Reshaping a nanobody against a cupin domain

Our target is a cupin domain from Alphaproteobacteria: MRAADRSAIGSAESGLSEELLSPGLTGGFEMIRSVFAPGAESEGLRPARESEHGGVVISGTLILTIGARRFELGTGDSFQFAGQPYAWKNPGEIPTEVIWIVAPPVY

Our starting binder is a nanobody, numbered sequentially along its chain: QVQLVESGGGLVQAGGSLRLSCAASGRTFRIRQMGWFRQAPGKEREFVAAISEFLGAKYYADSVKGRFTISRDNAKNTVYLQMNSLKPEDTAVYYCAASLRLGNTFRASDYDYWGQGTQVTVSS

This is the structural model for those sequences.
Amino acid sequence: MRAADRSAIGSAESGLSEELLSPGLTGGFEMIRSVFAPGAESEGLRPARESEHGGVVISGTLILTIGARRFELGTGDSFQFAGQPYAWKNPGEIPTEVIWIVAPPVY
Amino acid sequence: QVQLVESGGGLVQAGGSLRLSCAASGRTFRIRQMGWFRQAPGKEREFVAAISEFLGAKYYADSVKGRFTISRDNAKNTVYLQMNSLKPEDTAVYYCAASLRLGNTFRASDYDYWGQGTQVTVSS
């Protein structure tokens, strides 16, 4: 899939931009590029789903709270979890970019 | 089958506020994005706002940025559009829509399910 043909689903006003990297809706997982503006954070705790989440921080810093555990992830760090509520925050002063994977792609 | 039901429309004076609601029911597990569109008389349906079901990213048309806020209550499976500083040009039928795709879904053709619409009228 060419980068110019990809769809984007977020904007700077929300503090989060999301771009579907997967070429279609038929795969067993989806790849999503997520860019978090400085200081952006989730609107509370996102509910647990059956899907498995994983990803890698491409640049910047992300605080990821999974269940009761808090993780501070820097560039090159990765995460993987399923079945737990979670929250995210960019605590830094630059944008944070993450490649985020969900399988199955049910949110 | 997904069903979308809008509510909260009405008549309001310029500068006022309204909050629209969209309740989703049925087989909602495949919805990737929820959005609002509007259609004024004699015009095509235009994009207003959308919210991602993934991480909650929000998107707005330039004409409503700073005045309208989209939000979601996952417990009620309901999406909201808070409309502040309303202008006569915001007068339209507002439609809730759901897409089976994450992405740049600014066109009505990119949405798979639609509500019946709710009238918003802003008097000068």

Every structure here is a computed model, and every binding outcome a prediction rather than a measurement.

We begin with four binder mutations: glutamine 33 to histidine in CDR1 and, in CDR2, phenylalanine 54 to tryptophan, glycine 56 to serine and lysine 58 to asparagine. Gln33 and Gly56 make little contact, Lys58 forms a salt bridge with target Glu43, and Phe54 nestles among target Glu18, Ile32, Trp100, Val102 and Tyr107. Predicted binding is far weaker, with no reliable pose. Tryptophan may be too large here, but we cannot separate the four effects.

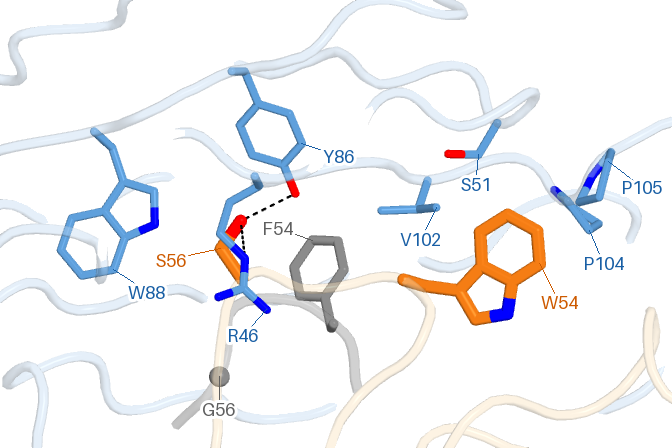
Phenylalanine 54 to tryptophan and glycine 56 to serine, old side chains gray and new orange, with target Arg46, Trp88 and Val102 in blue. Here and below, any dashes link polar atoms that lie close in one sampled model; the text counts only contacts that most of the models share.

From the start again, we change glutamate 53 to valine and lysine 58 to glutamate. Glu53 rests against target Tyr107, and Lys58 pairs with target Glu43. This is expected to hurt, and the binder's placement becomes uncertain. Plausibly, an attraction to Glu43 has turned into repulsion.

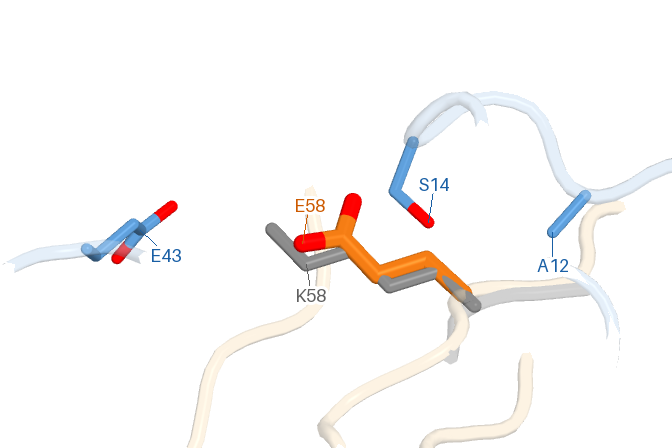
Lysine 58 to glutamate, with target Ala12, Ser14 and Glu43.

Now take alanine 57 to glutamine in CDR2 and arginine 101 to glutamate in CDR3. Ala57 lies against target Leu16 and Glu18, while Arg101 has no lasting partner. The pair is predicted to weaken binding greatly. No clear pose emerges; glutamine may crowd a tight spot, though the charge reversal could also matter.

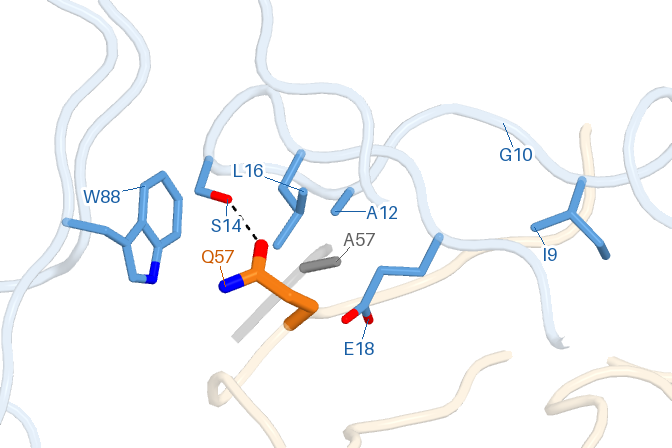
Alanine 57 to glutamine, with target Ile9, Leu16 and Glu18.

The next design combines phenylalanine 29 to serine, glutamine 33 to arginine, glutamate 53 to tryptophan and aspartate 110 to glutamate. Phe29, in CDR1, grazes target Val106, Glu53 meets target Tyr107, and the others have no steady contact. Predicted binding is about the same, so the start remains the running best. Trp53 still meets Tyr107 and adds a backbone hydrogen bond to target Arg46, while contacts around target Glu18 are reshuffled. Gains and losses may cancel.

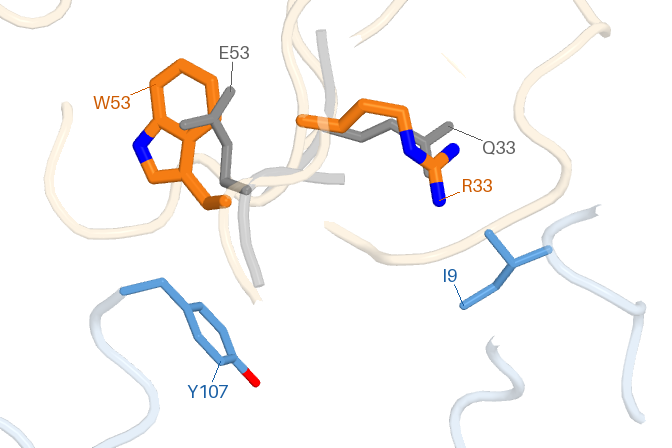
Glutamate 53 to tryptophan and glutamine 33 to arginine, with target Ile9 and Tyr107.

Consider arginine 32 to tyrosine in CDR1, glutamate 53 to methionine and, in CDR3, leucine 102 to isoleucine and threonine 105 to glutamate. Arg32 forms a salt bridge with target Glu30 and, like Glu53, touches target Tyr107. Leu102 contacts target Ile32, and Thr105 has no regular partner. Predicted binding is stronger, and this becomes the running best. The binder shifts: Tyr32 hydrogen-bonds to target Glu18 and lies against target Leu20 and Tyr107, and the Met53 backbone bonds to target Arg46. Ile102 and Glu105 only skim the surface. Tyrosine's ring and hydroxyl seem suited to this mixed patch, but the credit belongs to the whole set.

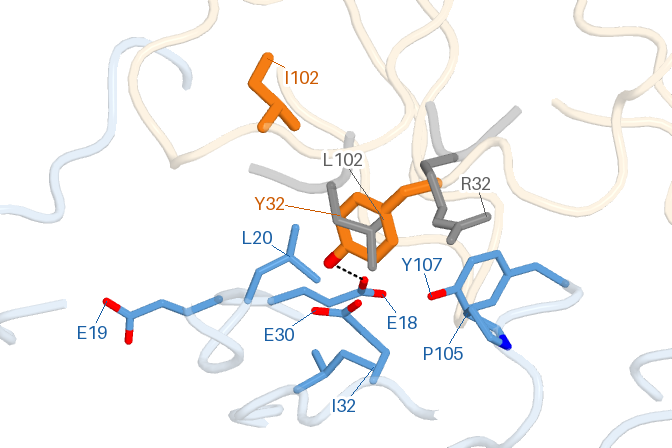
Arginine 32 to tyrosine and leucine 102 to isoleucine, with target Glu18, Leu20, Glu30 and Tyr107.

Carrying those four forward, we change serine 52 to lysine and tyrosine 59 to histidine. Both original CDR2 residues hydrogen-bond to target Glu18, Tyr59 to its backbone. Predicted binding is much weaker, without a dependable pose. Lysine's charge complements glutamate, but its length probably does not fit where serine sits.

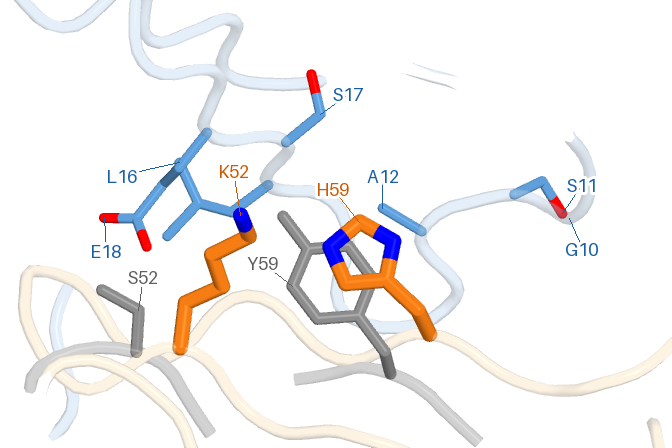
Tyrosine 59 to histidine and serine 52 to lysine, with target Leu16, Ser17 and Glu18.

What about isoleucine 102 to leucine, alone? Ile102 only brushes target Leu20. The reversal is predicted to weaken binding. Leu102 settles against target Glu18 and Glu19, but binder Tyr32 and Ala57 lose their hydrogen bonds to Glu18. Moving a side chain's branch point apparently disturbs its neighbors' polar contacts.

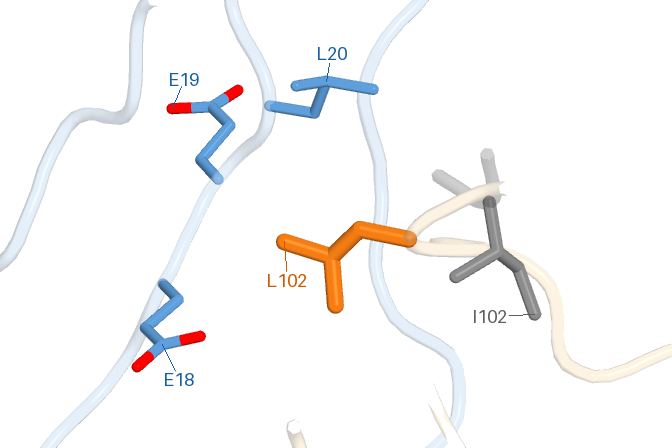
Isoleucine 102 to leucine, with target Glu18, Glu19 and Leu20.

In CDR1, we try phenylalanine 29 to serine with tyrosine 32 to lysine. Phe29 now leans on target Val106, and Tyr32 engages target Glu18, Leu20 and Tyr107. Predicted binding is essentially unchanged, and the running best stays. Ser29 makes only light contact, but Lys32 pairs with target Glu30 and bonds to the backbone of target Pro105, as arginine did. Position 32 seems to have two workable ways of engaging this surface.

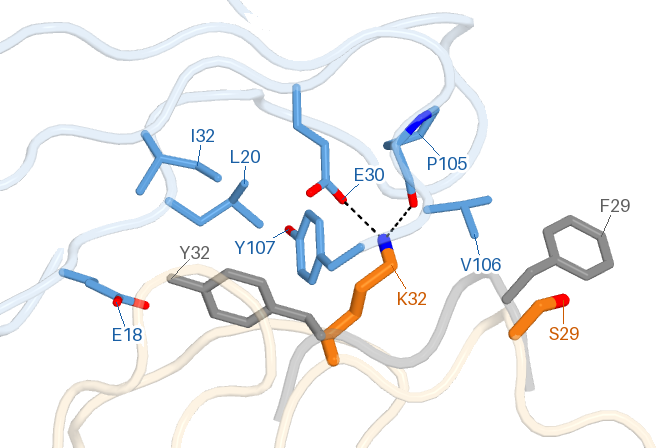
Tyrosine 32 to lysine and phenylalanine 29 to serine, with target Glu18, Glu30, Pro105 and Val106.

Next, alanine 57 to valine accompanies isoleucine 102 to leucine. Ala57 sits against target Leu16 and Glu18, its backbone bonded to the latter, and Ile102 grazes target Leu20. This is expected to hurt badly, and the pose is unresolved. Since Leu102 alone costs less, valine likely adds harm, suggesting again that position 57 has little room.

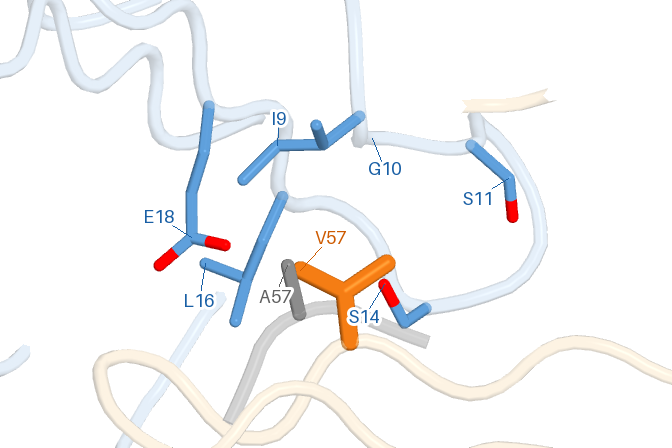
Alanine 57 to valine, with target Ile9, Leu16 and Glu18.

Here is a single mutation, phenylalanine 54 to isoleucine. The ring contacts target Ile32, Trp100, Val102 and Tyr107, and its backbone bonds to target Arg46. Predicted binding is far weaker, with no trustworthy placement. Being hydrophobic is evidently not enough; a shorter, branched side chain probably cannot fill the space of a flat ring.

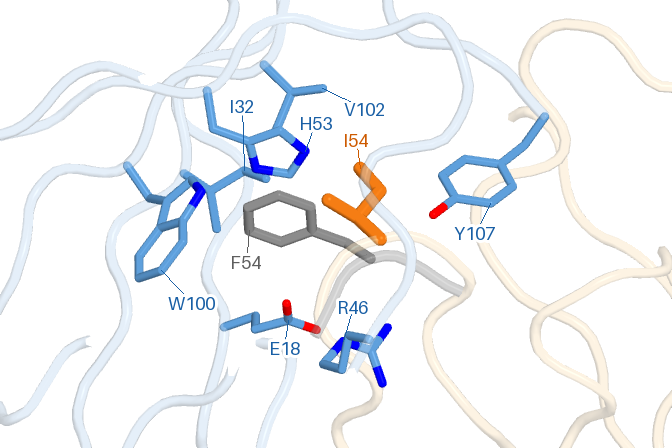
Phenylalanine 54 to isoleucine, with target Ile32, Trp100, Val102 and Tyr107.

Over in CDR3, we change asparagine 104 to glutamine and glutamate 105 to leucine. Both originals lightly touch target Ser7 and Ile9. The mutations are predicted to weaken binding. Neither new residue holds a contact, and binder Tyr32 and Ala57 again lose their hydrogen bonds to target Glu18, so the cost may be indirect.

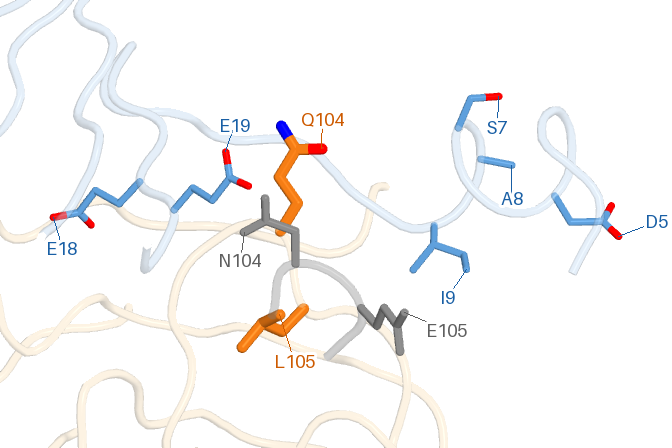
Asparagine 104 to glutamine and glutamate 105 to leucine, with target Ser7, Ile9 and Glu18.

Now consider leucine 55 to isoleucine in CDR2. Leu55 lies among target Phe36, Tyr86 and Trp100, with its backbone bonded to target Glu18. Predicted binding is much weaker, and no convincing pose remains. The two side chains are the same size, so shape is the likely cause: branching next to the backbone may spoil the fit among these rings.

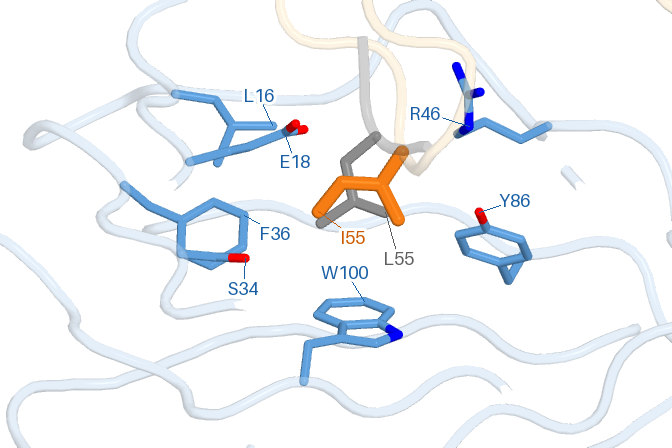
Leucine 55 to isoleucine, with target Phe36, Tyr86 and Trp100.

We turn to arginine 101 to histidine. In the running best, Arg101 stretches along target Leu20 and Leu25 and hydrogen-bonds to the backbones of target Ser22 and Gly24. The swap is expected to hurt. His101 retains only the Leu25 contact, which binder Leu100 loses. Histidine probably lacks the reach for those backbone bonds.

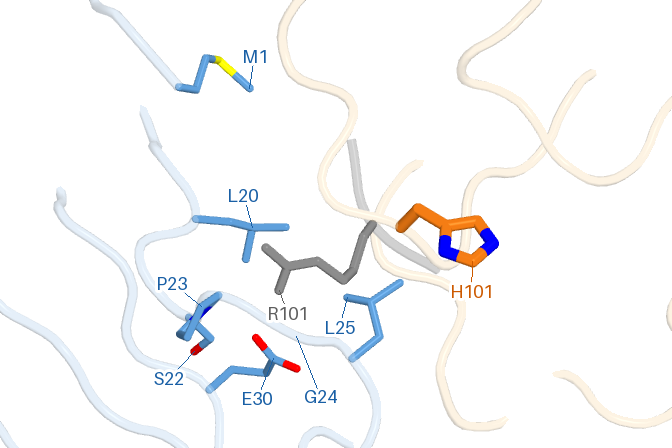
Arginine 101 to histidine, with target Leu20, Ser22, Gly24 and Leu25.

Another design pairs glutamine 33 to valine with asparagine 104 to threonine. Gln33 has no stable partner, and Asn104 skims target Ser7, Ile9 and Glu18. Together they are predicted to strengthen binding, and both join the running best. Val33 and binder Ala57 now press against target Ile9, while Thr104 just reaches target Arg6. Better hydrophobic cover for Ile9 is a reasonable explanation, although neither mutation is tested alone.

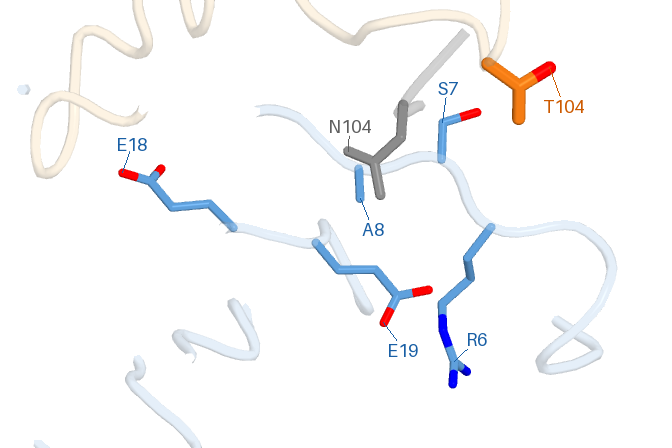
Asparagine 104 to threonine, with target Arg6, Ser7 and Glu18.

On that background, we change tyrosine 59 to leucine. Tyr59 has by now lost its bond to target Glu18 and only brushes target Ile9 and Gly10. Predicted binding is stronger, so we keep the leucine. It makes the same faint contacts, while binder Phe54 gains packing against Glu18 and binder Tyr32 loses it. These contacts do not really explain the gain.

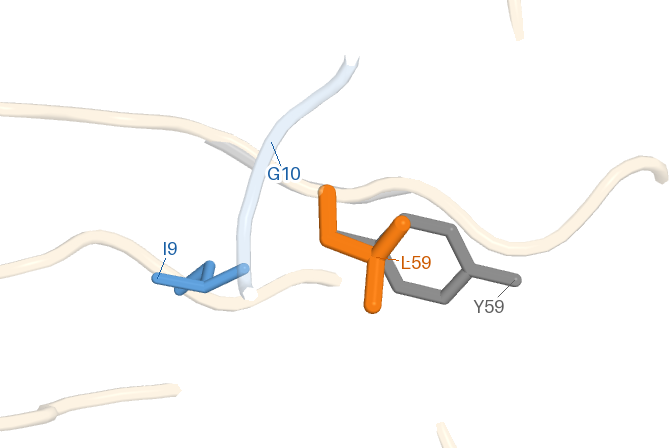
Tyrosine 59 to leucine, with target Ile9 and Gly10.

Now take glycine 56 to threonine in CDR2 and glycine 103 to proline in CDR3. The glycine backbones hydrogen-bond to target Glu18 and Ser7, respectively. The pair is expected to help, giving a new running best. Both new residues touch the target only lightly, but binder Tyr32 reaches target Ile32, binder Leu55 reaches target Trp88, and framework Asn74 bonds to the backbone of target Leu45. Replacing flexible glycines may steady the loops in a favorable shape.

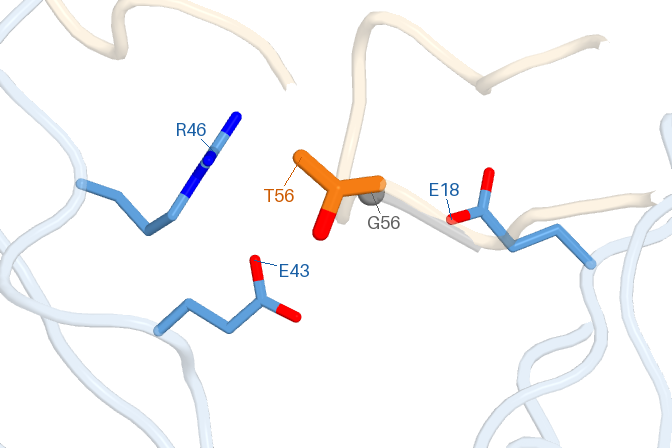
Glycine 56 to threonine, with target Glu18, Glu43 and Arg46.

From there, we try isoleucine 51 to tryptophan in CDR2. Ile51 makes only glancing contact with target Ile9. The mutation is predicted to weaken binding sharply, and the binder cannot be placed reliably. So slight a contact hardly explains this; perhaps the bulky ring distorts the loop.

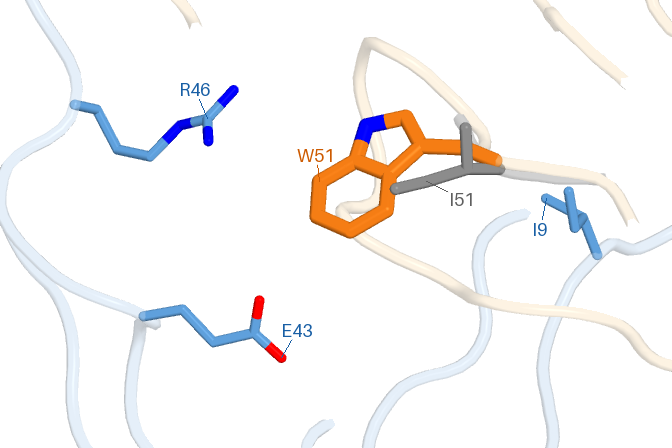
Isoleucine 51 to tryptophan, overlaid on the earlier design's pose, with target Ile9, Glu43 and Arg46.

The overall best therefore carries Tyr32, Val33, Met53, Thr56, Leu59, Ile102, Pro103, Thr104 and Glu105. Its predicted binding is far stronger than the start's, and its interface is modeled with confidence.

Here is its sequence: QVQLVESGGGLVQAGGSLRLSCAASGRTFRIYVMGWFRQAPGKEREFVAAISMFLTAKLYADSVKGRFTISRDNAKNTVYLQMNSLKPEDTAVYYCAASLRIPTEFRASDYDYWGQGTQVTVSS

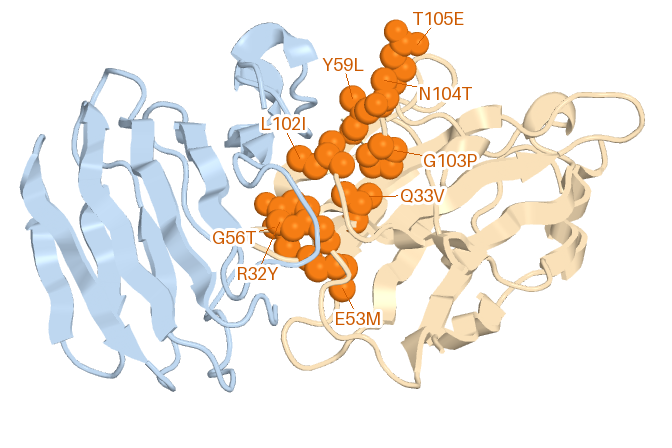
The whole final complex, target pale blue and binder pale orange, with side chains that differ from the start as orange spheres.

So what does this target want? Above all, the predictions favor a closely fitted CDR2: a phenylalanine at 54 against target Ile32, Trp100, Val102 and Tyr107, and a leucine at 55 among target Phe36, Tyr86, Trp88 and Trp100. They favor small residues at 52 and 57, and hydrogen bonds to target Glu18 from binder Tyr32, Ser52 and the backbones of Leu55 and Ala57, though lysine also appears workable at 32.

Around that core, the favored design covers target Ile9 with hydrophobic Val33, Ile102 and Phe106, and keeps a long arginine at 101 beside target Leu25. Binder Arg30 and Lys58 supply positive charges for target Glu30 and Glu43, and less flexible residues at 56 and 103 are favored as a pair. The predictions argue against extra bulk at 51, 52 or 57, against isoleucine at 54, and probably against a negative charge at 58. They also warn us against treating leucine and isoleucine as interchangeable: position 55 prefers leucine, and position 102 prefers isoleucine.